Client: What is the target, and how does the starting design sit on it?

The target is a DUF5071 domain-containing protein from Flavobacteriales, possibly a single domain of it: MLSEIPDIENKTEALYLYLQSNASDNEGDSWNYHHNPKIVSHINNLSKDDCENFTSEIWNWKKEIIFDLADPFLHIVNPNLNGSYLYCKLILHMDDMESQEYLIQNIQIIHNIPKKTHPIDFYLDLAKKILTINKKNNENYNYAVEQIRLKIITEKS

The starting design is a 94-residue minibinder: SSELIKDIKETLEKAKKEMGDDPLEIKIYNLLKNAYEKIKAGEKLSAEEKKEMLDEIYEGLKEFKASAGNDKEGIVVLMIFEVAYNEIYQAFNQ

Predicted structure:
């Protein structure tokens, strides 16, 4: 297991290698107090060019590896990234119910995505995905759909 | 503005792609399209005329939301219609 993110030129690959090396760590305290702060620090210190590479490349990662970025995305302050957008894109990217049940708990961060920065199709696709897997009487899924609807209707105002 | 006219056009195209043969969906689409055509043509409308058109669309949307309930396809169409309504509202109130 890598104890540090590798110091290599490709900062996105460095992060992937770190996450892959620690994928078998099942300790919640390791993630909360060790891995996530380190991952957040790495992402927050990316240059503009490294942010562009990061946002283009992470969607090619194995789904179990990129899913570990869910909590770090909530803490991004790098001005060249929007953590709330990346989080919502992760909801769109994941296909299994367990991942969706975890991710939708933070759906309200959708309102932190700046207006007029993404096509309406992004939000429509997100709504369609939640509706496809939504159990009709699940309050968390119904809440998520309503938050997406509110974002869509205010997106161009 | 030409940007807002383009936005309304694109939103109506998305609505047409997603909607089906439901008479209420067709009614609302036609109301939105009528408003769009007047905006595109640069037609001079009074404040009262704009309000009447917006109120008619709004009442249609309320009826459609009630009719659609939890139907997944209906909810998607409703979201697109609401975007078009807001774009038209913005165009009328620039």
């Amino acid at each position: 297991m890598l104890s540090e993110i590798p110091d290599i030129e490709n900062k996105t690959e460095a992060l992937y290698l770190y996450l892959q090396s620690n994928a078998s760590d099942n300790e919640g305290d390791s993630w909360n107090y060790h891995h996530n702060p380190k991952i957040v620090s790495h992402i927050n210190n990316l240059s503009k060019d490294d942010c562009e590479n990061f946002t283009s490349e992470i969607w090619n990662w194995k789904k179990e590896i990129i899913f570990d970025l869910a909590d770090p995305f909530l803490h991004i302050v790098n001005p060249n990234l929007n953590g709330s957008y990346l989080y919502c894109k992760l909801i769109l990217h994941m296909d299994d119910m367990e991942s969706q049940e975890y991710l939708i708990q933070n759906i309200q961060i959708i309102h932190n995505i700046p207006k007029k920065t993404h096509p309406i199709d992004f939000y429509l696709d997100l709504a369609k995905k939640i509706l496809t897997i939504n159990k009709k009487n699940n309050e968390n899924y119904n809440y998520a759909v309503e938050q997406i609807r509110l974002k869509i209707i205010t997106e161009k105002s | 503005s030409s940007e807002l006219i383009k936005d309304i056009k694109e939103t109506l195209e998305k609505a047409k792609k997603e909607m089906g043969d439901d008479p209420l969906e067709i009614k609302i689409y036609n109301l939105l399209k009528n408003a769009y055509e007047k905006i595109k043509a640069g037609e001079k409308l009074s404040a009262e005329e704009k309000k009447e058109m917006l109120d008619e669309i709004y009442e249609g949307l309320k009826e459609f939301k009630a009719s659609a309930g939890n139907d997944k396809e209906g909810i998607v169409v409703l979201m697109i219609f609401e975007v078009a309504y807001n774009e038209i509202y913005q165009a009328f109130n620039q």

Consultant: The structures and binding effects I describe are all computed, and none is measured. The binder lies against a largely helical face of the target. From the binder's helix 4, Ile75, Val76, Met79 and Ile80 rest against target Leu131, Lys128, Ala127 and Leu124, while Glu82 and Glu87 form salt bridges to target Arg149 and Lys156. From helix 1, Asp7, Lys14 and Glu18 pair with target Lys156, Asp121 and Lys128, respectively.

Client: What does Glu87Tyr do to the binder?

Consultant: It is predicted to be damaging. Glu87 lies against target Lys156 and pairs with its charge, whereas the tyrosine mutant cannot be placed reliably. A bulky neutral ring may fit poorly here, but that is an inference. We keep the starting design.

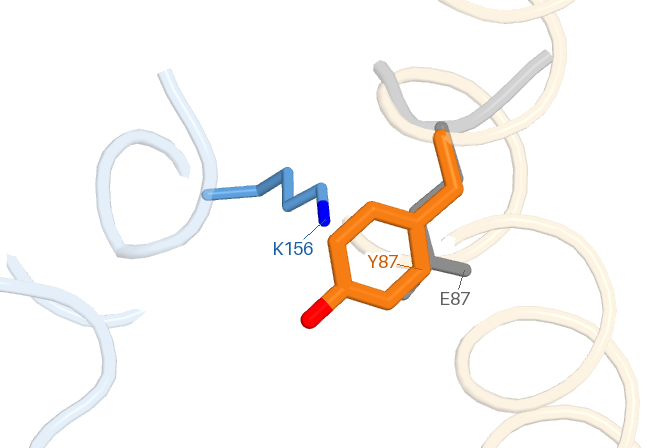
Glu87Tyr near target Lys156, with the old side chain gray, the new one orange and target residues blue. In every panel, a dashed line is a polar contact in that particular model; only those that persist from model to model count as bonds in the text.

Client: What about Glu82Asn?

Consultant: The predicted effect is negative. Glu82, on helix 4, forms a salt bridge with target Arg149 and touches Ile153. Asparagine is shorter and uncharged, so it probably cannot replace that pairing, though the mutant's position is too uncertain to tell. Glu82 stays.

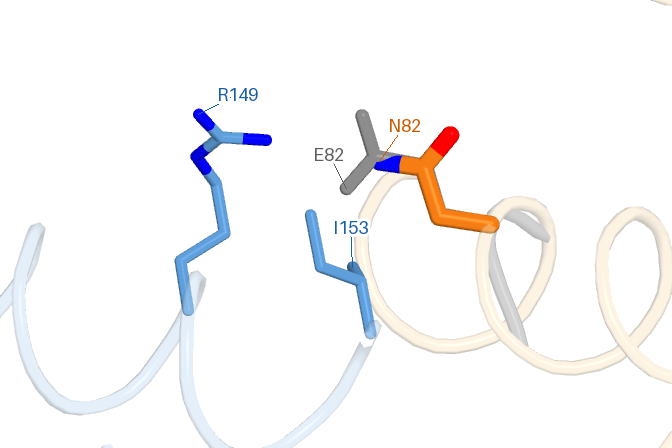
Glu82Asn laid onto the earlier design's pose, with target Arg149 and Ile153.

Client: How does Lys72Glu fare?

Consultant: The modelled interface improves greatly. Lys72, on helix 4, touches target Leu131 and hydrogen-bonds to the backbone of Leu131 and Thr132. Glutamate keeps the Leu131 contact and the Thr132 bond, and also meets target Lys135. A negative charge plausibly suits that lysine better than another positive one. Although binder Glu87 loses its salt bridge to target Lys156, this becomes the best design so far.

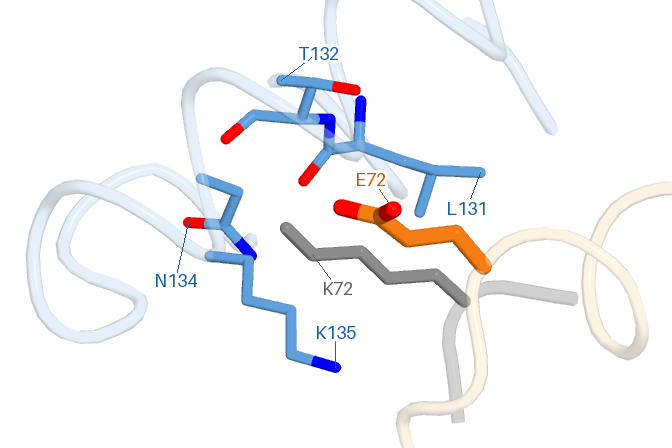
Lys72Glu with target Leu131, Thr132, Asn134 and Lys135.

Client: And Glu87Gln on that design?

Consultant: It is predicted to be very harmful. Glutamine has nearly the shape of glutamate without the charge, and both only graze target Lys156 here. The contacts do not explain so large a drop. The mutation is left out.

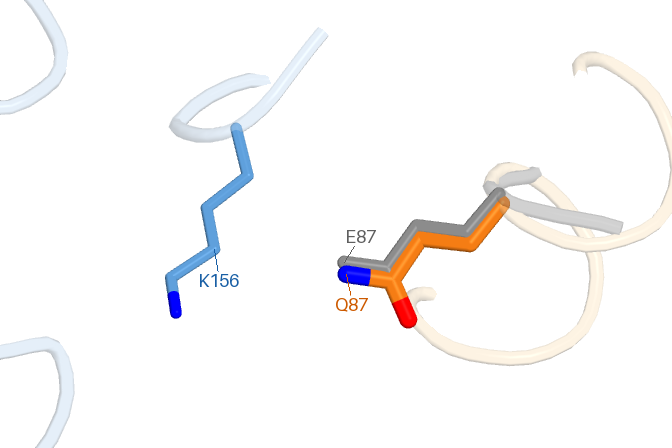
Glu87Gln with target Lys156.

Client: What happens with Glu18Trp?

Consultant: It is predicted to be highly advantageous. Glu18, on helix 1, gives up its salt bridge to target Lys128, and tryptophan lies against both that lysine and Leu124. Its broad ring probably covers the leucine and the hydrocarbon part of the lysine well.

Elsewhere, binder Lys14 settles against target Asp121 and Leu124, and binder Thr11 hydrogen-bonds to Lys156, while binder Glu82 and Asn86 lose their hold on target Ile153. With Glu72 and Trp18, this is now the best design so far.

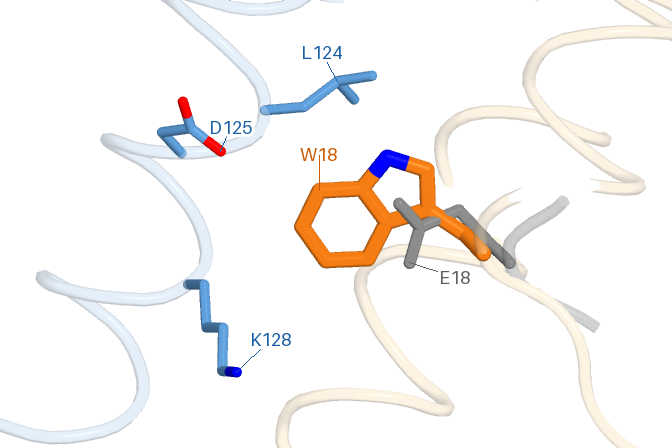
Glu18Trp with target Leu124, Asp125 and Lys128.

Client: How about Lys65Tyr?

Consultant: It is predicted to be harmless, with no real gain. Lys65, on helix 3, starts out near the like charge of target Arg149, but in the best design so far it has no lasting contact, and neither does tyrosine. Binder Lys14 slips off target Leu124 at no evident cost. We keep Lys65.

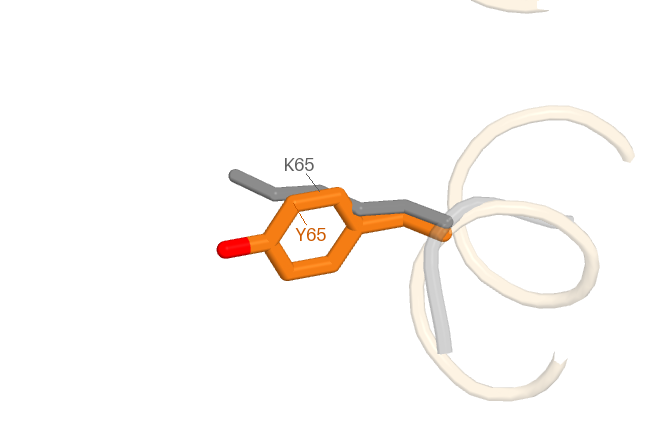
Lys65Tyr, with no target residue close enough to be drawn.

Client: What does Val76Tyr give?

Consultant: The modelled interface deteriorates sharply. Val76, on helix 4, sits against target Leu124 and Lys128, and tyrosine reaches Leu131 as well. But binder Trp18 loses target Leu124, Lys14 loses its packing against Asp121, and Thr11 loses its bond to Lys156. Binder Lys65 also comes near target Arg149 again.

New contacts from binder Asp7 to Lys156 and Glu82 to Ile153 do not compensate. The larger ring seems to disturb how helix 1 sits, so valine stays.

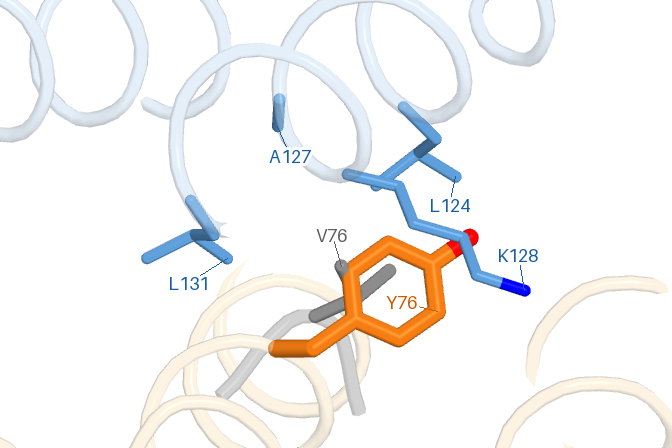
Val76Tyr with target Leu124, Ala127, Lys128 and Leu131.

Client: And Asn86Trp?

Consultant: The predicted effect is negative. At this helix 4 position, asparagine and tryptophan alike only brush target Ile153, so the ring finds little to cover. Binder Glu82 regains its contact with Ile153, which leaves the decline unexplained. Asn86 is kept.

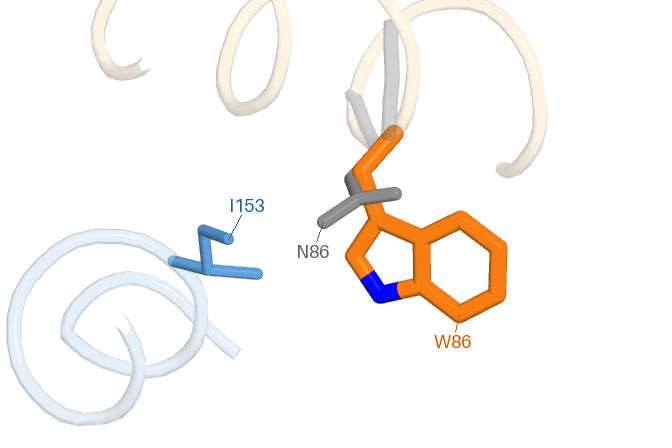
Asn86Trp with target Ile153.

Client: What about Glu10Tyr/Glu73Tyr/Met79Val together?

Consultant: The combination is predicted to be severely damaging. In the best design so far, binder Glu10 pairs with target Lys156, Glu73 pairs with Lys128, and Met79 lies among Ala127, Arg149 and Ile152. The mutant has no dependable placement. Removing the acids and shortening the methionine could each hurt, but their effects cannot be separated. None is carried forward.

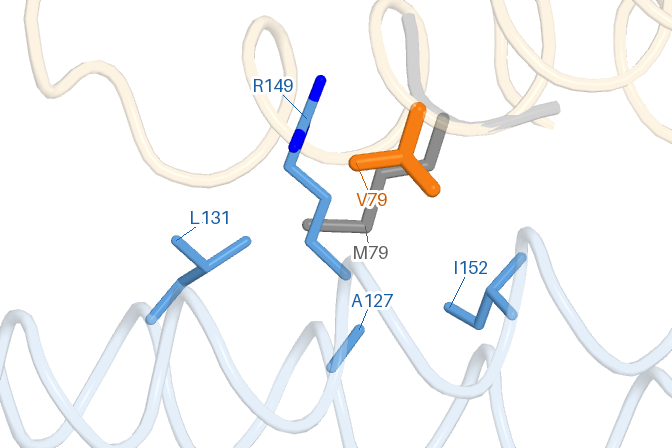
Met79Val with target Ala127, Leu131, Arg149 and Ile152.

Client: How does Trp18Tyr compare?

Consultant: It is predicted to be harmful. Tryptophan spans target Leu124 and Lys128, while tyrosine holds only Leu124. This suggests that the breadth of the ring matters as well as its being aromatic. Trp18 stays.

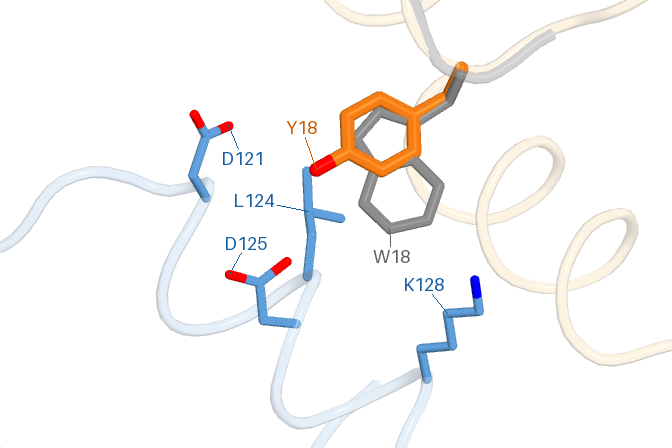
Trp18Tyr with target Asp121, Leu124, Asp125 and Lys128.

Client: What comes of Val83Phe?

Consultant: The predicted effect is strongly negative. Val83, on helix 4, nestles against target Ile152 and Ile153, but phenylalanine meets Ile120 and Lys156 instead. Binder Lys14 and Trp18 both lose target Leu124, and Thr11 loses its bond to Lys156, although Asp7 gains a salt bridge there. As at position 76, a ring seems too large for a valine's place, so we keep Val83.

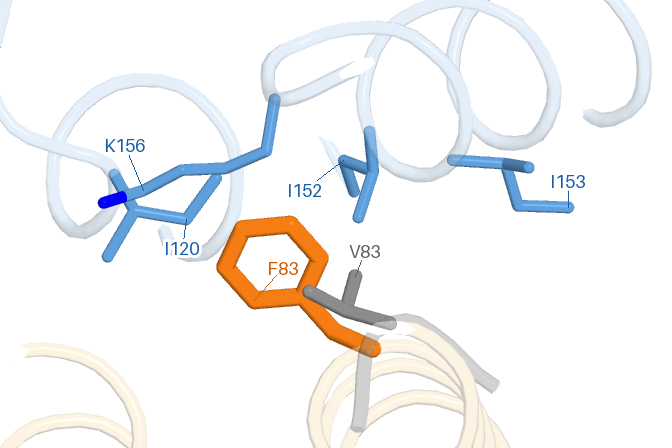
Val83Phe with target Ile120, Ile152, Ile153 and Lys156.

Client: And Asp7Glu/Glu72Gln/Glu87Gln?

Consultant: The modelled interface deteriorates badly, and the binder's position becomes uncertain. In the best design so far, Asp7 only skims target Lys156, while Glu72 now has a salt bridge to Lys135 and Glu87 has one to Lys156. Glutamine cannot form either bridge. Glu87Gln is also predicted to hurt alone on an earlier design, but no single mutation can be blamed here. All are dropped.

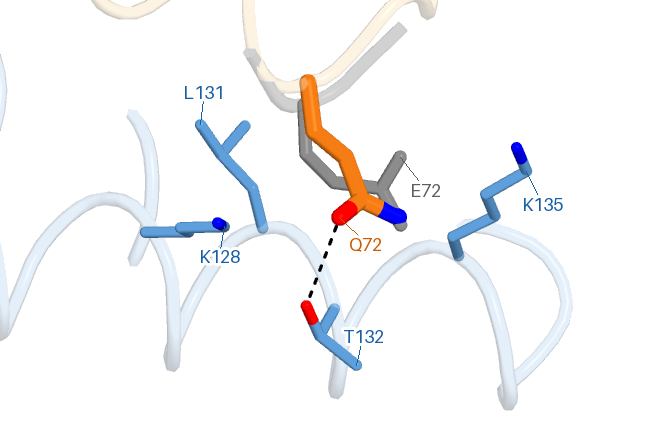
Glu72Gln with target Lys128, Leu131, Thr132 and Lys135.

Client: What does Glu87Ala do?

Consultant: It is predicted to be tolerated, leaving things about level. Alanine makes no lasting target contact, so the salt bridge to target Lys156 goes, as does binder Thr11's bond to that lysine. The bridge therefore looks dispensable in this design, and lost charge alone is a poor explanation for the tyrosine and glutamine results. With nothing gained, Glu87 stays.

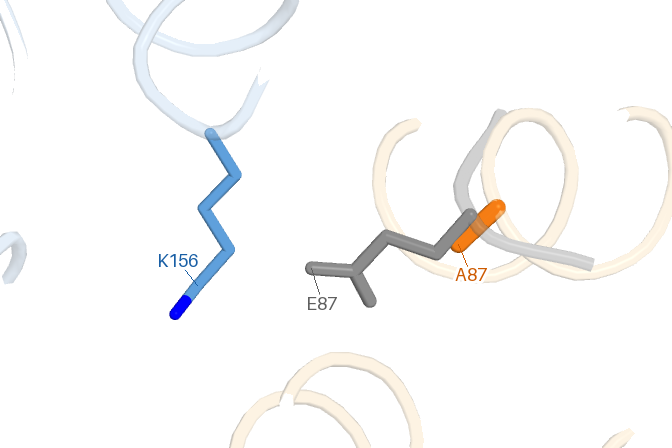
Glu87Ala with target Lys156.

Client: How about Met79Gln?

Consultant: It is predicted to be very damaging. Methionine lies against target Ala127, Ile152 and Arg149, while the glutamine mutant yields no trustworthy arrangement. The side chains are similar in length, so the likely problem is a polar amide in a mostly nonpolar spot. Met79 is retained.

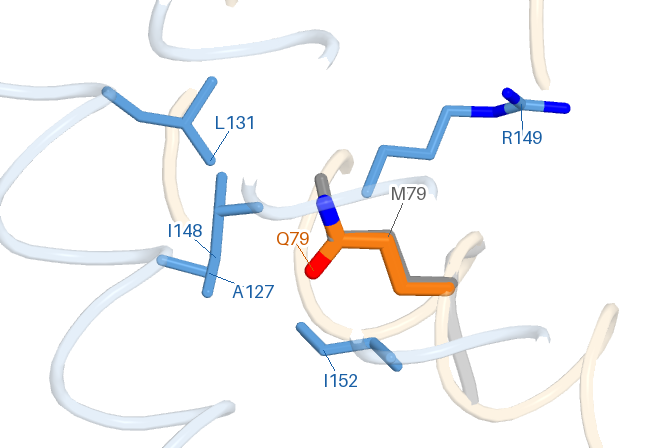
Met79Gln laid onto the earlier design's pose, with target Ala127, Leu131, Ile148, Arg149 and Ile152.

Client: What happens with Phe64Leu/Ile75Val/Gln90Lys?

Consultant: Together they are predicted to be helpful. Valine at 75 keeps isoleucine's contact with target Leu131. Position 64, on helix 3, and position 90, on helix 4, have no persistent target contact before or after. Binder Asn70, in a loop, gains a hydrogen bond to target Glu139, perhaps through a small shift in the fit. No one mutation can take the credit, and all three enter the best design so far.

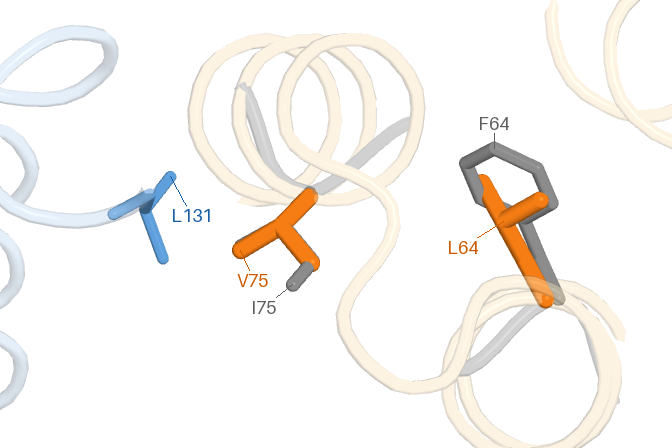
Ile75Val and Phe64Leu, with target Leu131.

Client: And Glu72Lys?

Consultant: The predicted effect is heavily negative. Glutamate touches target Leu131, hydrogen-bonds to Thr132 and forms a salt bridge with Lys135. Lysine lies against Lys128 and Leu131 without those polar links, and binder Asn70 loses its contact with target Lys135. This mirrors Lys72Glu and supports the inference that the site prefers a negative charge. Glu72 stays.

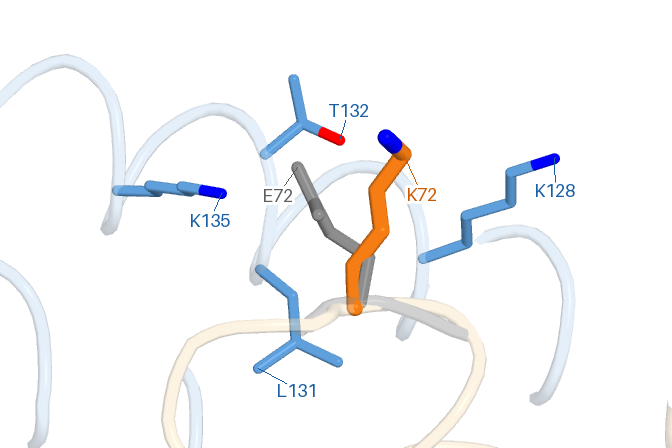
Glu72Lys with target Lys128, Leu131, Thr132 and Lys135.

Client: Which design is best overall?

Consultant: The one carrying Glu18Trp/Phe64Leu/Lys72Glu/Ile75Val/Gln90Lys. It is predicted to be far better than the start, and its interface is modelled with confidence.

Its sequence is: SSELIKDIKETLEKAKKWMGDDPLEIKIYNLLKNAYEKIKAGEKLSAEEKKEMLDEIYEGLKELKASAGNDEEGVVVLMIFEVAYNEIYKAFNQ

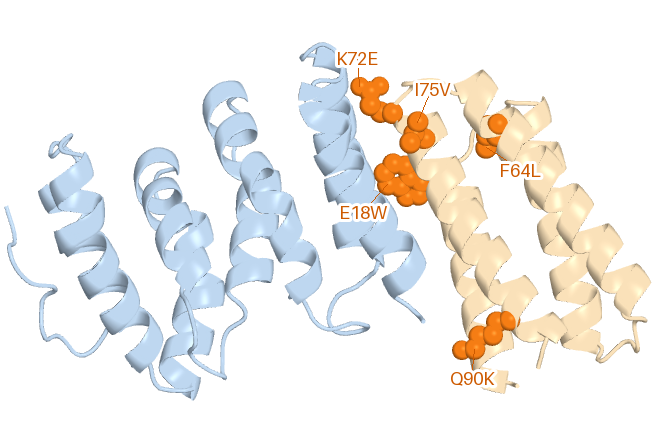
The final complex, with the target pale blue, the binder pale orange and side chains that differ from the start as orange spheres.

Client: So what does this target want from a binder?

Consultant: The predictions favor a close-fitting nonpolar center bordered by acids. On the binder's helix 4, that means compact valines at 76, against target Leu124 and Lys128, and at 83, against Ile152 and Ile153. Methionine suits 79, while Val75 and Ile80 cover target Leu131 and Leu124. On helix 1, a broad tryptophan at 18 is favored across target Leu124 and Lys128.

Around that center, the predictions favor glutamate at binder position 72, facing target Lys135, and at 82, facing Arg149. Binder Glu10, Lys14 and Glu73 also pair with opposite charges, though none is changed on its own. Position 65 accepts tyrosine, and 87 accepts alanine.

The predictions argue against aromatic rings at 76 and 83, tryptophan at 86, a polar amide at 79 or 82, lysine at 72, and tyrosine or glutamine at 87.